# Fitting a helical minibinder to a clostridial colicin immunity protein

The site on this colicin immunity protein from Clostridium poses a problem of mixed chemistry. Aliphatic and aromatic side chains lie among aspartates and loop backbone, so a binder has to cover greasy surface while accommodating the charges and hydrogen-bonding groups beside it. All structures and binding outcomes here come from computational prediction, not from experiment.

Target sequence: MNNKLSREELIDLVNIIMNSGVDSKTGKEYTDSEVIRMVQIFESNITSPDGSDLIFYPDLCGLKIDASAEEIVDAGLNYKAGENN

Starting minibinder, 92 residues: NSEDEKEIEAIREILDEIEEEIIETKNYYLENFGDDEEVQSLLQQLGQLLSEKIVIESIGDPEKMRREEERLEERFEEVVENFEEAERRILQ

In silico complex, binder last:
């Protein structure tokens, strides 16, 4: 299956994950299996080695603990390997 | 093997208990302090922990599963402390 998503699709995905598997726009509740897959899809679409820690532990990844879905996705997509901080 | 399966099941029972505590915490603070901006941020963090619990339950390696369960517990304890601090601020 092709798991490549746009930035906006990734933001929507992360918002659902952050809201306990519930899409706040539609009220749709996703199953546990669907949430697990959404996290896998997120990880497959980003370059950051932090993976799902960007979502669940953003403060350990250099983000604010209350980072938005947009900030999480941008950190995941904009990772530049080889930068040493 | 059967020892790995027993350990995984024990961790799942711990995760289920934590989930119950998260839901109880969420219901208490949403009902009583849901208008406070800091409380709203902490409620969002509880939602993130519920999704993390789901992911941890899918881990098939008991050593990794235990490490992630311990991280979840530590974060939940921190969130509870922050709720309690927010409550003290609101009630002063």
């Amino acid at each position: 299956m092709n798991n490549k998503l746009s930035r906006e699709e990734l933001i929507d995905l992360v918002n659902i994950i952050m809201n306990s598997g519930v899409d706040s726009k539609t009220g749709k509740e996703y199953t546990d299996s669907e949430v697990i897959r959404m996290v896998q899809i997120f990880e497959s679409n980003i370059t950051s080695p932090d993976g799902s820690d960007l979502i669940f532990y953003p403060d350990l990844c250099g983000l604010k603990i209350d980072a938005s879905a947009e900030e999480i996705v941008d950190a995941g997509l904009n990772y530049k390997a080889g930068e040493n901080n | 093997n059967s020892e790995d399966e027993k350990e995984i099941e024990a961790i799942r029972e711990i995760l289920d208990e934590i989930e119950e505590e998260i839901i109880e915490t969420k219901n208490y603070y949403l009902e009583n302090f849901g208008d406070d901006e800091e409380v709203q941020s902490l409620l969002q963090q509880l939602g993130q922990l519920l999704s993390e619990k789901i992911v941890i339950e899918s881990i098939g390696d008991p050593e990794k599963m235990r490490r992630e369960e311990e991280r979840l517990e530590e974060r939940f304890e921190e969130v509870v402390e922050n709720f309690e601090e927010a409550e003290r601020r609101i009630l002063q």

The binder's second helix runs across the site. Its Gln44 and Gln48 meet target Met18, Ser51 and Glu52 meet target Phe56, and Ile54, Val55 and Ser58 cover target Ile36 and Val39. From the third helix, Arg71 and Arg75 flank target Tyr57 and form salt bridges with target Asp53 and Asp59, respectively. Each mutant is built on the current lead and compared with it.

## G47S and Q48R

This mutant is predicted to bind more tightly than the starting design and becomes the current lead. Ser47 rests against target Asn19, replacing the glycine's backbone hydrogen bond to target Ser20. Arg48 keeps the glutamine's contact with target Met18, adds a main-chain hydrogen bond to it, and reaches the backbone of target Ile65 and Ala67. Binder Glu52 also settles against target Tyr57. The added hydrogen bonds may help, though neither substitution is tested alone.

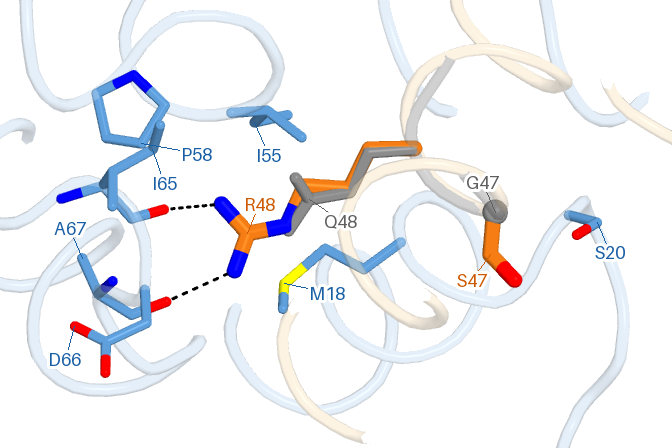
Q48R and G47S near target Met18, Ser20, Ile65 and Ala67, with old side chains gray, new ones orange and target residues blue. Only one of the repeated predictions is pictured each time, with dashes for its possible hydrogen bonds; a bond that most other predictions lack is treated as absent in the text.

## S51N, E52Q and L72Y

The calculation strongly disfavors this mutant. Asn51 preserves the serine's hydrogen bond to the backbone of target Ile17, but shifts from Ile17 and Phe56 toward target Ser20. Gln52 lacks the glutamate's hydrogen bond to target Tyr57, and Tyr72 only grazes that residue, losing the leucine's backbone bond. Two hydrogen bonds to target Met18 also disappear, suggesting a disturbance that spreads along the helix.

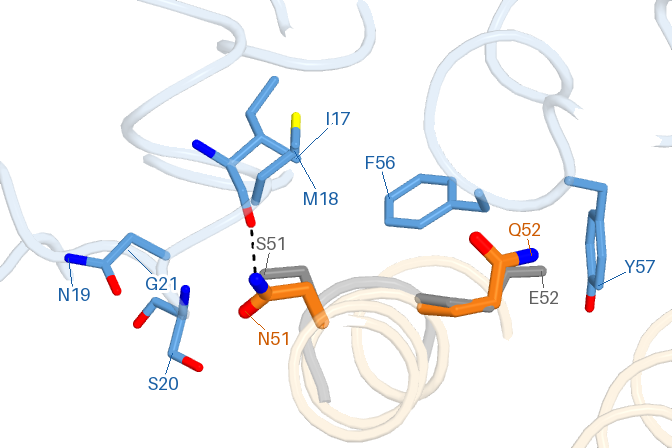
S51N and E52Q beside target Ile17, Ser20, Phe56 and Tyr57.

## K26Q, E52S and R75I

The result is a large predicted loss. The mutant cannot be placed reliably, so only the old contacts offer clues. Binder Lys26 is peripheral, but Glu52 lies against target Phe56 and Tyr57, and Arg75 touches Tyr57 while pairing with target Asp59. Serine would cover less of the rings, and isoleucine cannot form a salt bridge.

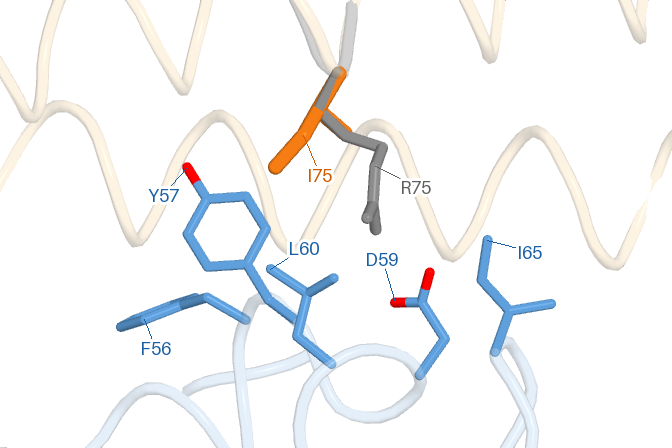
R75I laid onto the current lead's pose, near target Tyr57 and Asp59.

## Q45N, R48L and R75M

This mutant is a much poorer predicted binder, with no trustworthy docking arrangement. Shortening binder Gln45 could withdraw it from target Ile65. Leu48 has no side-chain donors for the target loop backbone that the arginine reaches, and Met75 has no charge to offer target Asp59. Any of these could contribute.

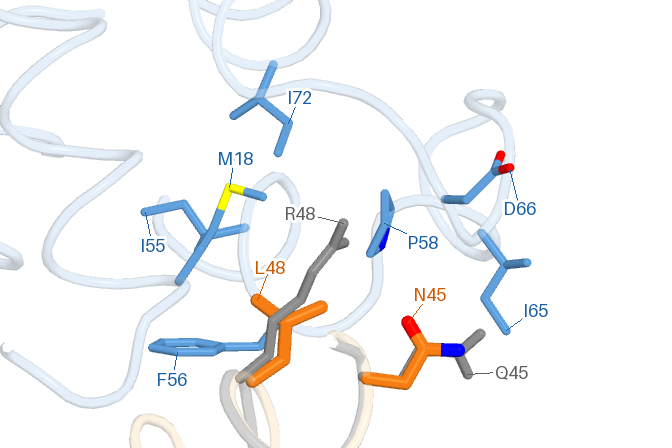
R48L and Q45N laid onto the current lead's pose, near target Met18, Ile65 and Asp66.

## Q44H, E52W and R71Y

Predicted binding is far weaker. His44 loses the glutamine's hold on target Met18. Trp52 still meets target Phe56 and Tyr57 but without the glutamate's hydrogen bond, while Tyr71 stays against Tyr57 and gives up the salt bridge to target Asp53. Binder Glu68 gains a hydrogen bond to Tyr57, yet contacts across target residues 18 to 20 fall away. The extra rings may be too bulky for the helix to sit as before.

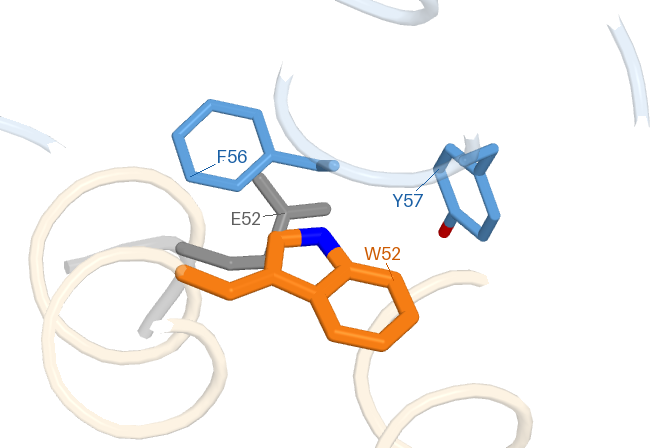
E52W next to target Phe56 and Tyr57.

## E5Q and I54T

Predicted binding is essentially unchanged, and the current lead stays. Binder position 5 makes no persistent contact with either side chain. Thr54 touches target Asp32 and Ile36 just as isoleucine does. Threonine keeps the branched shape while adding a hydroxyl, which plausibly suits a spot between an acid and a hydrocarbon.

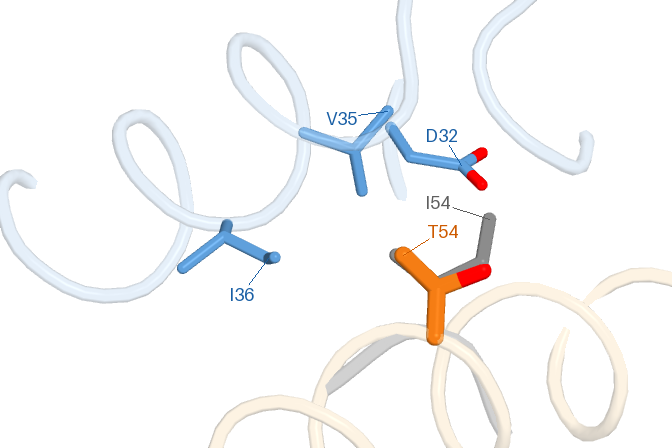
I54T beside target Asp32, Val35 and Ile36.

## S51A, I54Y and E68S

Here the calculation gives a large loss. Ala51 still contacts target Ile17 and Phe56, but has no hydroxyl to bond to the Ile17 backbone. Tyr54 keeps target Asp32 and loses Ile36, and binder Arg48 loses its main-chain bond to target Met18. Ser68 removes an acid from near target Asp53, but any electrostatic relief appears to be outweighed.

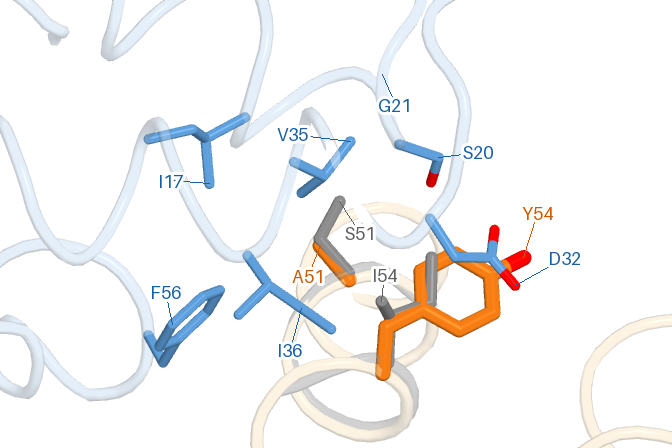
S51A and I54Y among target Ile17, Asp32, Ile36 and Phe56.

## I54V, S58Q and R75K

This mutant is predicted to bind more weakly. Val54 retains target Asp32 and Ile36, Gln58 retains Ile36, and Lys75 keeps both the Tyr57 contact and the Asp59 salt bridge. Binder Glu78 moves near Asp59, while binder Glu57 moves away from Asp32, trading one repulsion for another. The contacts do not explain the loss.

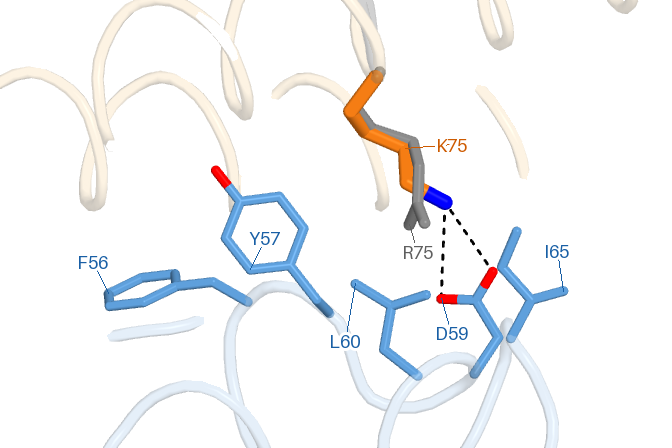
R75K near target Tyr57 and Asp59.

## S47I, V55Y and R75N

The calculation disfavors this combination heavily and finds no dependable binding mode. In the current lead, Val55 sits against target Val39 and Phe56, where a tyrosine may not fit. Ile47 would bring hydrocarbon to polar target Asn19, and Asn75 is short and neutral where arginine pairs with target Asp59.

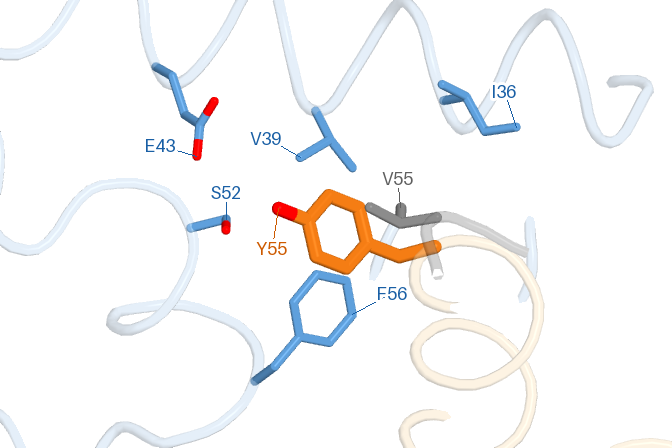
V55Y near target Ile36, Val39 and Phe56.

## E52Q, V55I and R75S

A large predicted loss follows. Gln52 keeps the glutamate's contacts this time, and Ile55 adds target Ile36 to the valine's partners. Ser75, however, loses the salt bridge to target Asp59 and scarcely reaches Tyr57. Binder Leu72 also loses its backbone bond to Tyr57, and Gln45 leaves target Ile65. A loosened third helix is a reasonable reading, though R75S is not isolated.

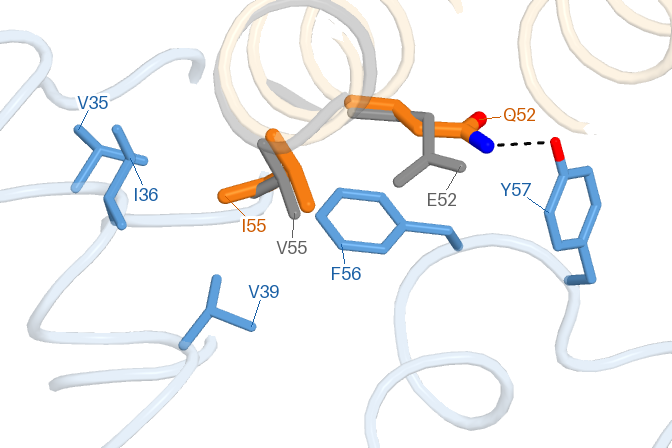
V55I and E52Q against target Ile36, Val39, Phe56 and Tyr57.

## S41N and S47N

The mutant is predicted to bind about as well as the current lead and is not carried forward. Asn41 hydrogen-bonds to target Asp66, which the serine only brushes, and Asn47 adds a hydrogen bond to the existing contact with target Asn19. Such bonds may do little more than replace those the same groups make with water.

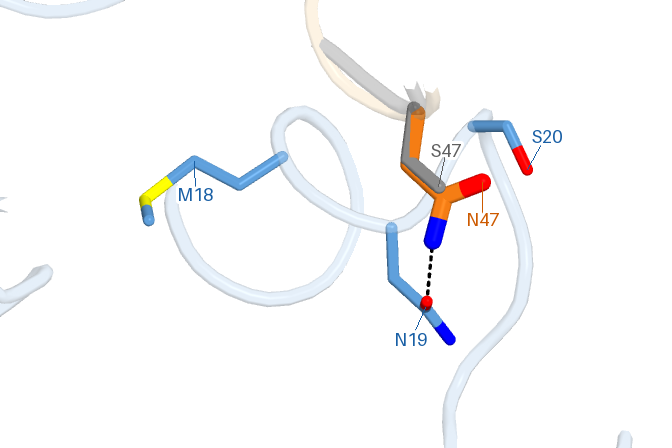
S47N beside target Met18, Asn19 and Ser20.

## L50Y and R75E

This pair makes a poorer predicted binder. Tyr50 lies against target Ser20, as leucine does. Glu75 keeps the contact with target Tyr57 but puts a negative charge beside Asp59 in place of the salt bridge. Repulsion is the likely cost, although the loss is smaller than in the mutants with a neutral residue here, so their other substitutions probably matter too.

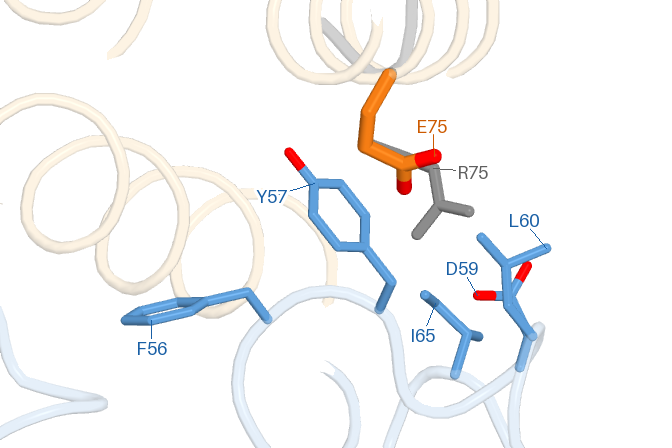
R75E near target Tyr57 and Asp59.

## R48W and I54N

The mutant is predicted to bind much more weakly. Trp48 touches target Met18 but makes none of the arginine's hydrogen bonds, and Asn54 keeps target Asp32 while losing Ile36. Binder Gln44, Ser47 and Leu50 also lose interactions with target residues 18 to 20, as might happen if the indole props the helix away from them.

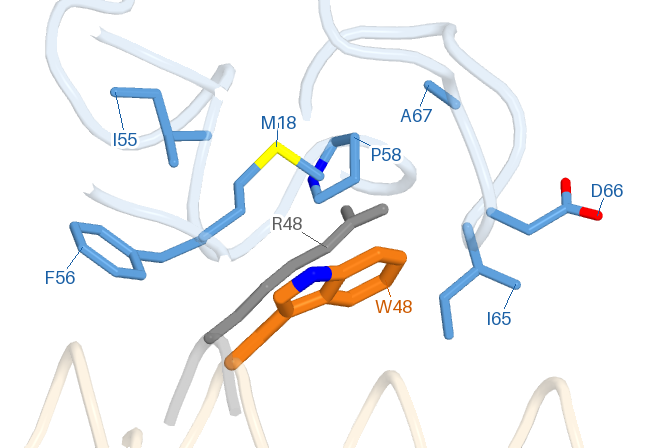
R48W among target Met18, Phe56, Ile65 and Ala67.

## K26Y, Q44H and R48M

These substitutions are strongly disfavored by the calculation. Tyr26 loses the lysine's faint contact with target Ser20. His44 touches target Met18 without the glutamine's hydrogen bond. Met48 reaches target Met18, Ile55 and Phe56 but gives up the arginine's hydrogen bonds, and binder Ser47, Leu50 and Ser51 each lose a contact. The added hydrophobic contact seems not to compensate.

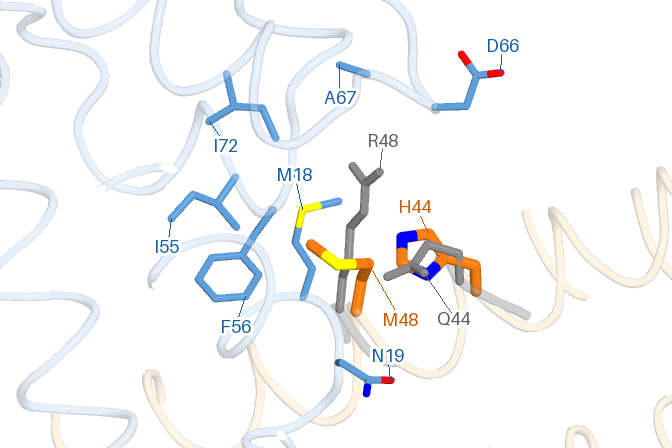
R48M and Q44H around target Met18, Ile55 and Phe56.

## R48A, E52L and I54T

This mutant is a better predicted binder and becomes the current lead. Ala48 gives up the arginine's side-chain contacts but keeps the main-chain hydrogen bond to target Met18, which Trp48 and Met48 both lack. Close backbone approach may therefore matter more than reach. Leu52 trades the hydrogen bond to target Tyr57 for a wholly nonpolar contact with Phe56 and Tyr57, plausibly avoiding the cost of burying a charge. Thr54 keeps its usual partners and looked neutral earlier, which points to position 48, position 52 or both.

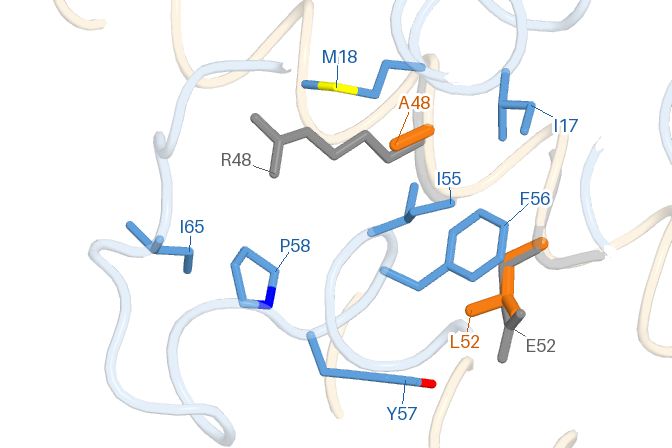
R48A and E52L near target Met18, Phe56 and Tyr57.

## Q44E and L52I

The predicted loss is large, and the mutant has no reliable placement. The current lead's Gln44 hydrogen-bonds to the backbone of target Met18, and glutamate cannot donate to a carbonyl as the amide can. Isoleucine branches nearer the helix than Leu52 and may fit target Phe56 and Tyr57 less well. The two effects cannot be separated.

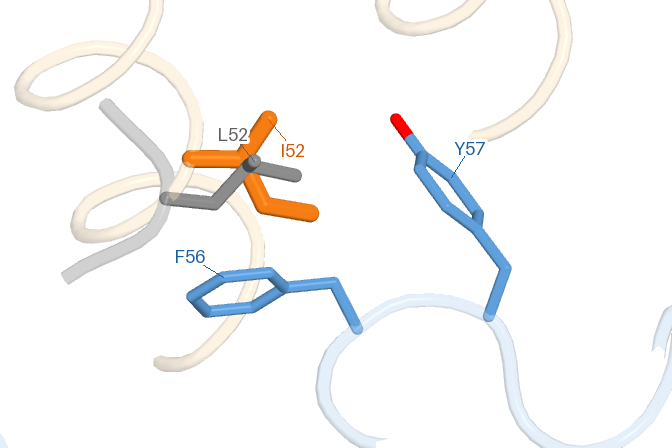
L52I beside target Phe56 and Tyr57.

## What this target wants from a binder

The best design carries G47S, R48A, E52L and I54T, with alanine now standing in place of the original Gln48. It is predicted to bind far more tightly than the starting design, through a confidently modelled interface.

Final sequence: NSEDEKEIEAIREILDEIEEEIIETKNYYLENFGDDEEVQSLLQQLSALLSLKTVIESIGDPEKMRREEERLEERFEEVVENFEEAERRILQ

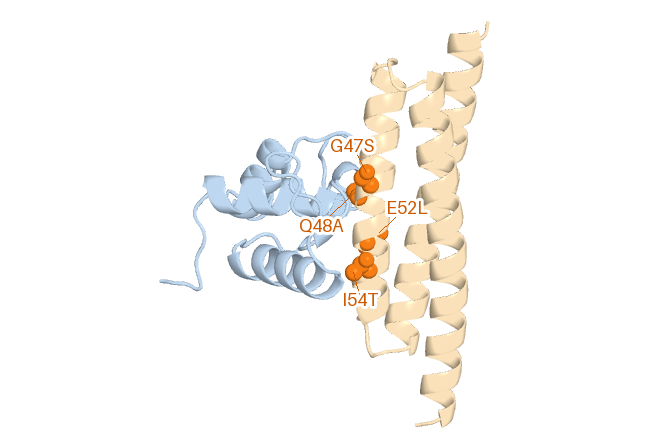
The final complex, with the target pale blue, the binder pale orange and side chains that differ from the start as orange spheres.

The predictions favor a helix held close to the backbone of target Ile17 and Met18, with hydrogen bonds from the side chains of binder Gln44 and Ser51 and the main chain of position 48. Alanine or arginine serves at 48, and serine or asparagine at 47. Further along, they favor moderately sized side chains: Leu52 against target Phe56 and Tyr57, Val55 against target Val39, and threonine or isoleucine at 54 against target Ile36. On the third helix, they favor keeping Arg71 and Arg75, which flank target Tyr57 and pair with Asp53 and Asp59.

The calculation disfavors every mutant that replaces binder Gln44, Ser51 or Arg75, puts leucine, methionine or tryptophan at 48, or places an aromatic ring at 52, 54 or 55. Because those substitutions all come in combinations, each is a warning and not an isolated effect. Extra hydrogen bonds from binder positions 41 and 47 bring no predicted gain.